# A nanobody on the strands and acidic loops of MacA

## The covered surface

The surface considered here combines two characters. Its strands present nonpolar residues, chiefly L2, I3, I4, P5, V55, I56 and I57, while its loops and strand ends bring a cluster of acids: D40, D42, E50, D53, E54 and E59. The target is the macrolide-specific efflux protein MacA from Salmonella enterica I, possibly a single domain of it. MacA is the periplasmic adaptor of a drug efflux pump.

The binder is a nanobody of 124 residues. Every structure and every binding outcome described below is computed; none has been measured in a laboratory. Binder residues are numbered sequentially along the chain, not by an antibody scheme.

Target sequence: MLIIPLAALGEPVGGNRYKVALLRNGEKREREVVIGERNDTDVEVVKGLEAGDEVIIGESRPGATP

Starting binder sequence: DVQLVESGGGLVHPGGSLRLSCAASGRTDGLRSVGWFRQAPGKDREFVAAIRLITSIRYYADSVQGRFTISRDNDKNSVYLQMNSLKPEDTAVYYCAAGEDLGNIDLPKGQSYWGRGTQVTVSS

Structure prediction before any mutation:
Amino acid sequence: MLIIPLAALGEPVGGNRYKVALLRNGEKREREVVIGERNDTDVEVVKGLEAGDEVIIGESRPGATP
Amino acid sequence: DVQLVESGGGLVHPGGSLRLSCAASGRTDGLRSVGWFRQAPGKDREFVAAIRLITSIRYYADSVQGRFTISRDNDKNSVYLQMNSLKPEDTAVYYCAAGEDLGNIDLPKGQSYWGRGTQVTVSS
């Protein structure tokens, strides 16, 4: 059972499906995941992620404008 | 209790590389995640990268993806942050954090443990 932070979920697709941004072969890609139970901070992922995956969490920068 | 000790910070030129280490000791068998946060002067602490210890799922802020890599050494109970292609914007104090779950990636909550931080300065 994979548990991920809610911050990792992207746009809802419908039902219990959400988009998640991943790195695959060095490329940023979106993948649909199926979620299960959730609480205020975490969510179960039933399908769509595997151990060892690399997940991208939103955009943020330390105090500086590019 | 869990103690986290960061090392590997320093002064480098833009484009350079550094490898940060986080050594964990104490009652570490309950830990489920280890991550790195950073704080520049006058700014809020921000998430950089994290790894789930059982599944090895790795998480990166968009601002560092492709440049930073988080990894783990099971034999040494240590987590590393390899920082490549460093920019002046990466200048900050880098903190190691660990916990039984990730909670809110932006800010740790609950039973998080924190190191004292290591300075990274990227300057000409």

The starting binder has no settled predicted position on the target, so its contacts cannot be described reliably. It serves as the first parent, and each step is compared with the parent of that moment.

## CDR2 and CDR3: positions 55, 57, 103, 105 and 106

The first step combines T to S at position 55 in CDR2 with G to S at position 103 and I to M at position 105, both in CDR3. The binder with these mutations should, by prediction, bind the target less avidly than the parent, which is kept. Neither the old residues nor the new ones have a dependable placement, so the contacts do not explain the result.

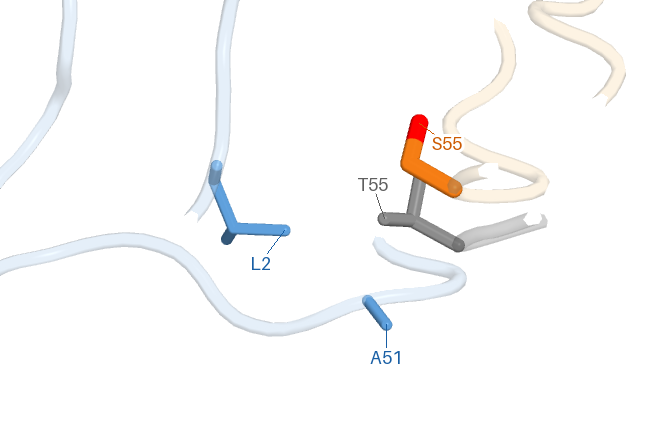
The close-up shows T to S at binder position 55, with the old side chain gray, the new one orange, and target residues L2 and A51 blue. Throughout, dashed lines are the polar contacts of just the one model drawn; the text goes by what most predictions agree on, which may be fewer bonds.

The second step pairs I to Y at position 57 in CDR2 with G to T at position 103 in CDR3. In simulations of the complex, this variant is predicted to bind less favorably than the parent, which again stays. The mutations exchange an aliphatic side chain for a larger aromatic one and glycine for a branched polar residue. With no reliable pose before or after, the cause remains open.

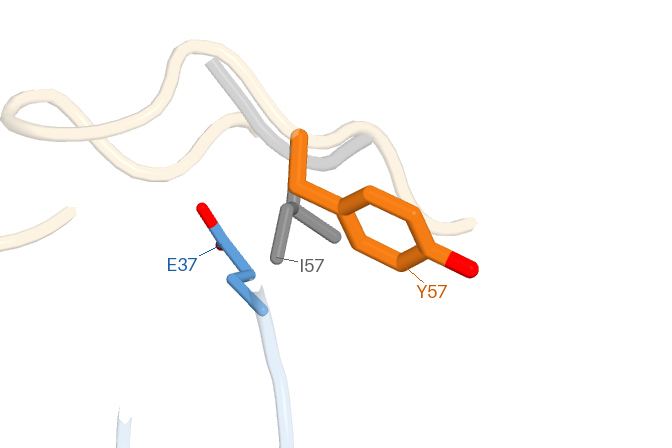
I to Y at binder position 57 is drawn near target residue E37, with the old binder laid onto the new pose.

The third step joins T to S at position 55 with D to I at position 106 in CDR3. Set against the parent, the variant's predicted binding is found to be superior, and it becomes the new parent. A pose now emerges: S55 forms a backbone-backbone hydrogen bond with target G52, and I106 rests against target P5. Replacing an acid with a nonpolar residue plausibly suits that proline, though the two mutations are not separated.

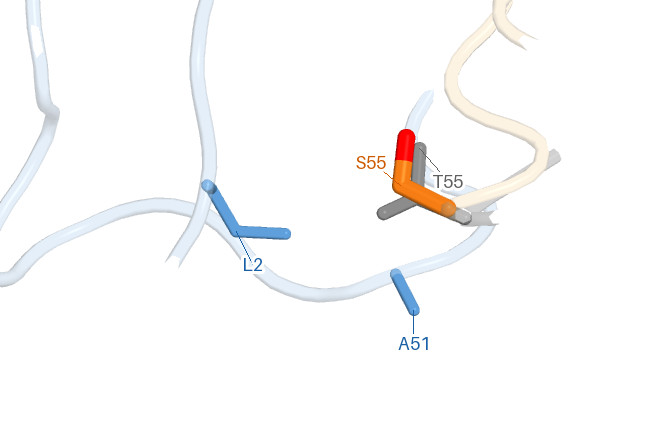
T to S at binder position 55 is shown beside target residues L2 and A51.

## CDR1 and CDR3: the neighborhood of T41 and D42

The fourth step makes G to L at position 103 and N to A at position 104, neighbors in CDR3. Benchmarked against the parent, the variant ranks lower for predicted binding, and the parent is retained. In the parent, the backbone of G103 hydrogen-bonds to target D42, while N104 has only marginal contact with T41. The variant's pose is uncertain; the bulk of leucine may disturb the close approach that glycine allows.

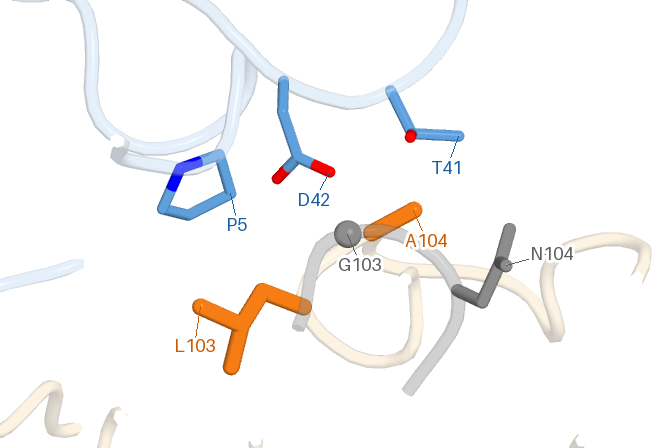
G to L at position 103 and N to A at position 104 appear with target residues P5, T41 and D42.

The fifth step brings S to A at position 33 in CDR1, N to A at position 104 and L to R at position 107 in CDR3. As a result of these mutations, predicted affinity toward the target is gained, and the variant becomes the parent. Position 33 has no steady contact before or after. A104 now rests against T41, whereas R107 gives up the contact L107 had with target A7 without a steady replacement. Elsewhere, binder R52 gains a hydrogen bond to the backbone of target I3. The added positive charge may suit the acidic surroundings, but no single mutation can be credited. N to A at position 104 is evidently compatible with improvement in this combination.

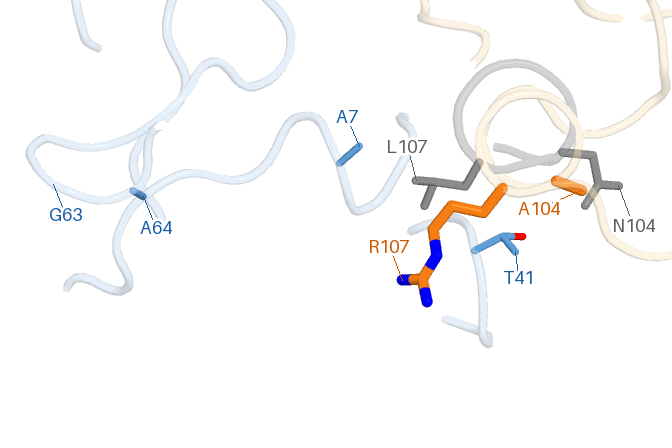
L to R at position 107 and N to A at position 104 are shown with target residues A7, T41, G63 and A64.

## CDR2 over L2 and CDR3 beside P5 and D42

The sixth step makes I to V at position 57 and D to N at position 101 in CDR3. The modeled complex suggests that the pair greatly loosens binding versus the parent, so neither mutation is kept. In the parent, I57 lies against target L2, and D101 sits close to D42, an acid facing an acid. Removing that like charge brings no net benefit here. Valine's smaller side chain may cover L2 less well, but the variant has no trustworthy pose to confirm it.

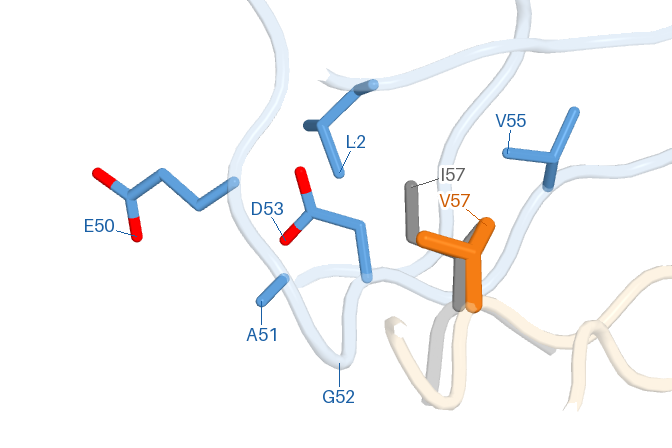
I to V at binder position 57 is drawn with target residues L2, E50, A51, G52, D53 and V55.

The seventh step combines S to K at position 56 in CDR2, G to L at position 103 and I to D at position 106. This binder should, by prediction, bind the target far less avidly than the parent, which remains in place. K56 is as peripheral to target G52 and D53 as S56 was. L103 reaches P5, but the backbone hydrogen bond from G103 to D42 disappears. D106 loses the contact I106 made with P5, and the contacts of R52 with I3 and L102 with P5 also vanish. A new hydrogen bond between Y60 and target E54 does not compensate. An acid at position 106 is probably a poor match for the nonpolar proline.

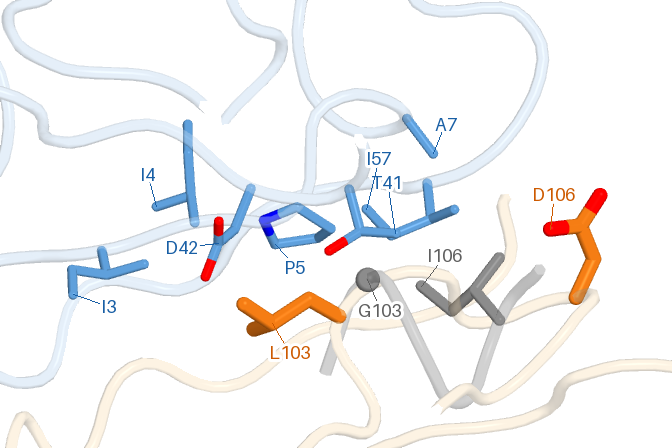
G to L at position 103 and I to D at position 106 are shown with target residues I3, I4, P5, A7, T41, D42 and I57.

The eighth step makes S to N at position 56 and L to R at position 102 in CDR3. In simulations of the complex, the variant is predicted to bind less favorably than the parent, and the parent stands. N56 keeps the same slight contact with G52 and D53. R102 exchanges L102's nonpolar contact with P5 for marginal proximity to I3 and D42. The variant gains a hydrogen bond between Y60 and E54 and relieves the D101–D42 like-charge pairing, but loses the salt bridge between binder K109 and target D40. Opposite charge near D42 apparently does not repay the lost contacts.

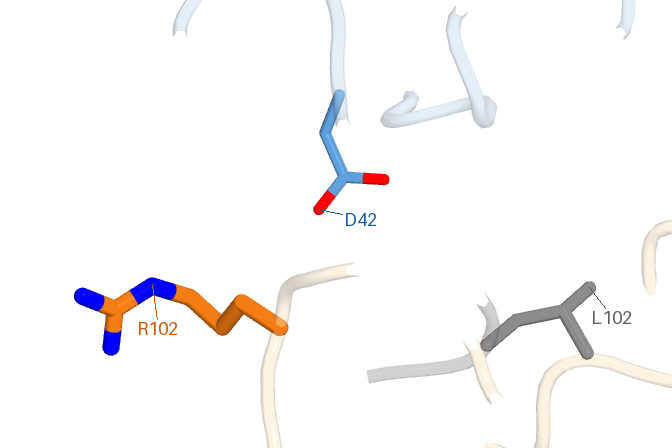
L to R at binder position 102 is drawn near target residue D42, with the old binder laid onto the new pose.

## Aromatic and aliphatic contacts along the strands

The ninth step makes Y to W at position 59 in CDR2 and L to F at position 102. Set against the parent, the variant's predicted binding is found to be far inferior, and the parent is kept. Y59 covers a broad nonpolar patch of I4, P5, V55 and I57, while L102 rests on P5. Both replacements are larger and still nonpolar in character, so polarity is an unlikely explanation; their extra bulk may not fit. The variant's contacts are too uncertain to settle the point.

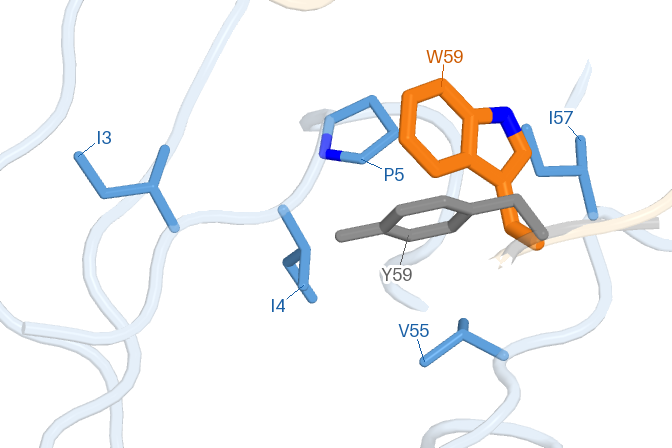
Y to W at binder position 59 is shown with target residues I3, I4, P5, V55 and I57.

The tenth step makes I to L at position 57 and D to T at position 101. Benchmarked against the parent, the variant ranks far lower for predicted binding, and neither mutation is carried forward. Leucine matches isoleucine in size and polarity, so the different shape of its side chain may matter against L2. Threonine removes the charge of D101 near D42, again without a net gain. The unsettled pose leaves the two effects tangled.

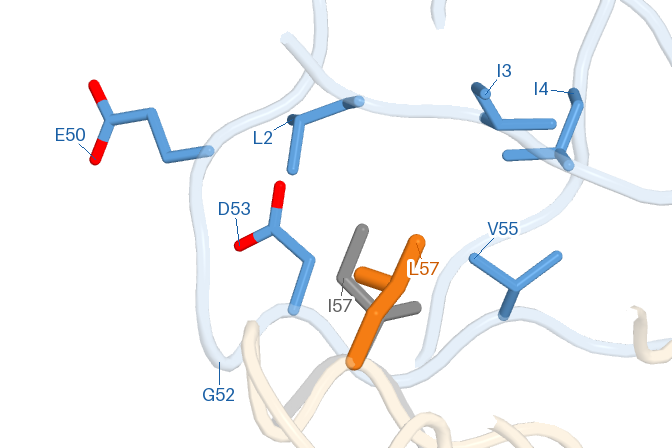
I to L at binder position 57 is drawn with target residues L2, I3, I4, E50, G52, D53 and V55.

The eleventh step makes L to H at position 102 and G to A at position 103. As a result, predicted affinity toward the target is lost, and the parent stays. H102 moves from P5 to I3, and A103 retains only slight contact with D42 in place of the backbone hydrogen bond. New contacts arise from Y60 to E54 and I56, and from I105 to P5, yet the K109–D40 salt bridge is gone. The more polar histidine is probably a weaker partner for this nonpolar surface than leucine.

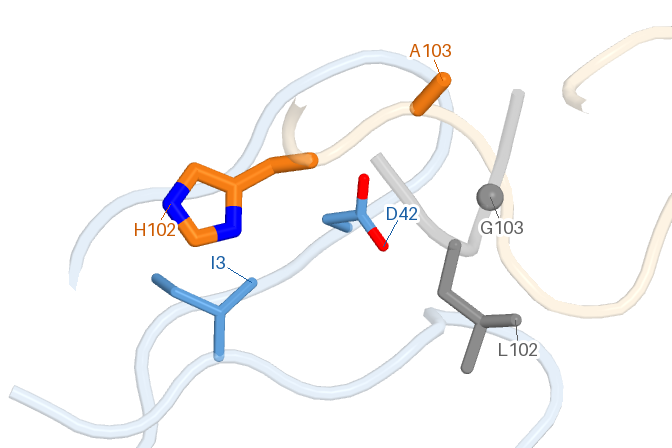
L to H at position 102 and G to A at position 103 appear with target residues I3 and D42, with the old binder laid onto the new pose.

## CDR2 at the acidic loop, and its CDR3 neighbors

The twelfth step makes S to W at position 56 and R to Y at position 58, both in CDR2. The modeled complex suggests that the pair greatly loosens binding versus the parent, which is retained. R58 forms a salt bridge with target E54, rests against it, and shares backbone-backbone hydrogen bonds with D53 and V55. Tyrosine cannot supply the positive charge, a likely source of loss, although W56 is a large change as well.

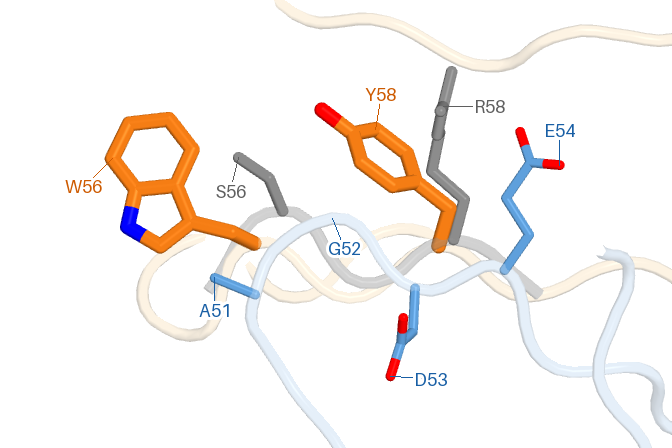
R to Y at position 58 and S to W at position 56 are shown with target residues A51, G52, D53 and E54.

The thirteenth step makes I to K at position 57 and A to Y at position 104. This binder should, by prediction, bind the target far less avidly than the parent, and the parent remains. I57 lies on L2 and A104 on T41; neither contact can be confirmed in the variant. A charged lysine is a doubtful partner for L2, despite the acids nearby, while the contribution of Y104 is unknown.

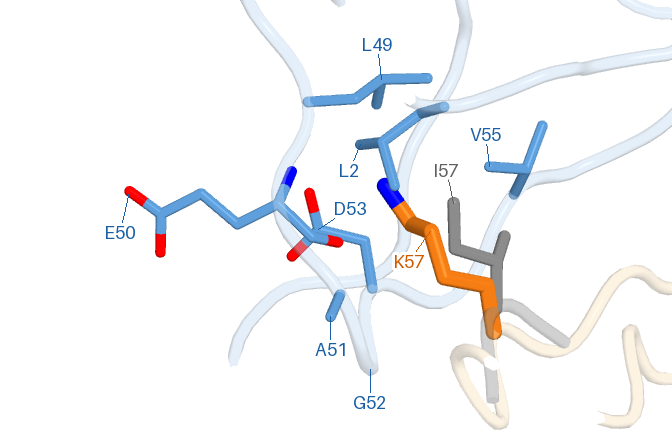
I to K at binder position 57 is drawn near target residues L2, L49, E50, A51, G52, D53 and V55, with the variant laid onto the earlier design's pose.

The fourteenth step makes S to H at position 56, I to V at position 57 and A to Q at position 104. In simulations of the complex, the variant is predicted to bind far less favorably than the parent, so all three mutations are dropped. The contacts of I57 with L2 and A104 with T41 are again no longer dependable. The smaller valine may cover L2 less fully, but the step does not isolate it.

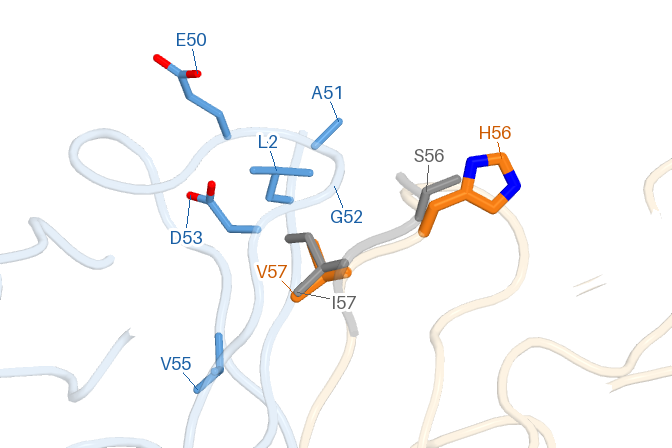
I to V at position 57 and S to H at position 56 are shown with target residues L2, E50, A51, G52, D53 and V55.

## Positions 52, 100 and 101 near I3 and D42

The fifteenth step makes R to N at position 52 in CDR2 and E to R at position 100 in CDR3. Set against the parent, the variant's predicted binding is found to be far superior, and it becomes the parent. N52 keeps only slight contact with I3, losing R52's hydrogen bond to that residue's backbone. R100 has no steady contact, nor did E100. Meanwhile, D101 comes to rest against D42, and the backbone of A104 hydrogen-bonds to D42. Replacing an acid with a base at position 100 may ease repulsion from the acidic target, but the contacts do not fully explain so large a gain.

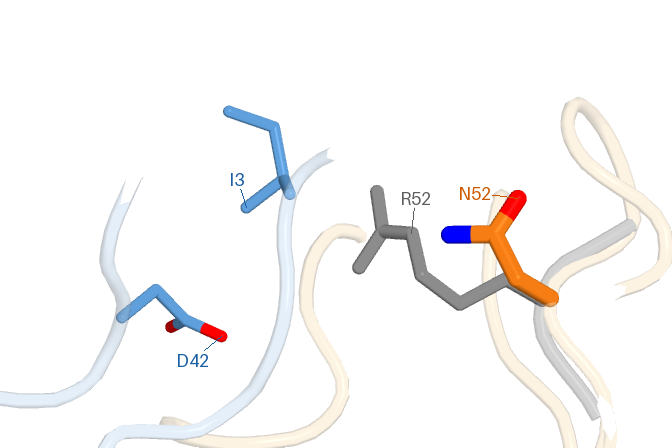
R to N at binder position 52 is drawn with target residues I3 and D42.

The sixteenth step makes N to I at position 52 and D to E at position 101. Benchmarked against the parent, the variant ranks far lower for predicted binding, and the parent stays. I52 has no steady contact, and E101 loses the contact D101 made with D42. A104 loses both its contact with T41 and its backbone hydrogen bond to D42, and Q65 leaves target L23; Y60 gains only a contact with I56. Glutamate keeps the charge but is longer, which may upset this crowded region.

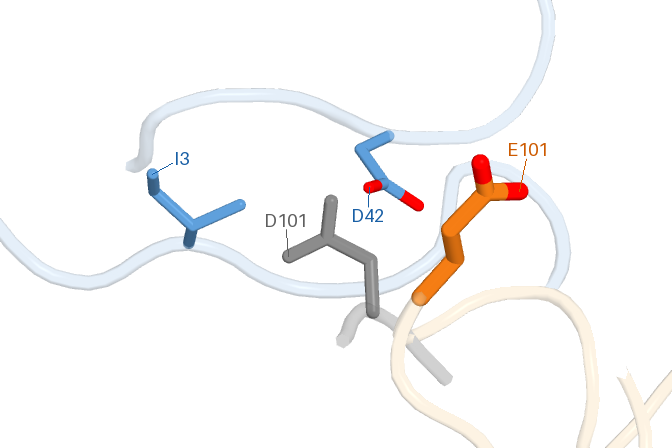
D to E at binder position 101 is shown with target residues I3 and D42.

## The complete interface

The best design is the parent left by the fifteenth step. It carries S55, I106, A33, A104, R107, N52 and R100, and its predicted binding is far better than that of the start.

Final binder sequence: DVQLVESGGGLVHPGGSLRLSCAASGRTDGLRAVGWFRQAPGKDREFVAAINLISSIRYYADSVQGRFTISRDNDKNSVYLQMNSLKPEDTAVYYCAAGRDLGAIIRPKGQSYWGRGTQVTVSS

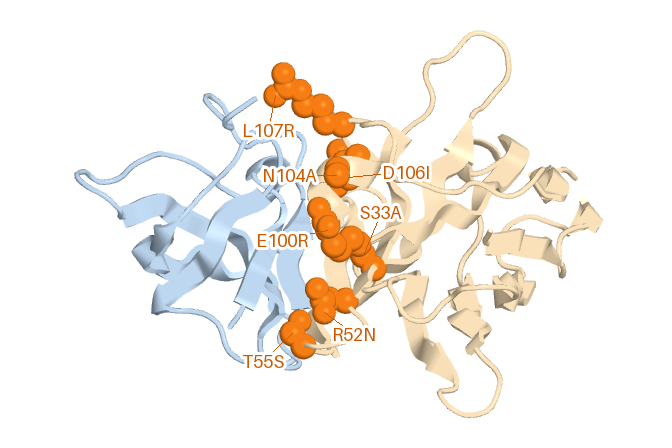
The whole final complex is shown with the target pale blue, the binder pale orange, and the side chains that differ from the start as orange spheres.

## What this target wants from a binder

The predictions favor a nonpolar core. I57 covers L2 and V55, Y59 spans I4, P5, V55 and I57, and L102 and I106 rest on P5. At position 57, every replacement tried (Y, V, L and K) accompanies a worse prediction, as do R, F and H at position 102. Each came with other mutations, so the pattern is suggestive rather than proven. An acid at position 106 appears best avoided, with the same reservation.

Around that core, the predictions favor positive charge toward the target's acids. K109 bridges D40, R107 hydrogen-bonds to the backbone of D40, and R58 lies against E54. D62 makes the reverse pairing with target K28. Charge alone is an incomplete guide: R at position 102 does not help, and D101 is favored beside D42 over N, T or E in the combinations tried.

Small residues appear to suit the tight stretch of CDR3. G103 and A104 both offer backbone hydrogen bonds to D42, and S, T, L and A at position 103 all appear in variants with weaker predictions. At position 56, the modest serine is favored over combinations containing K, N, W or H. The safest reading is to preserve the nonpolar contacts and backbone hydrogen bonds, add positive charge where it does not displace them, and test paired mutations singly before assigning credit.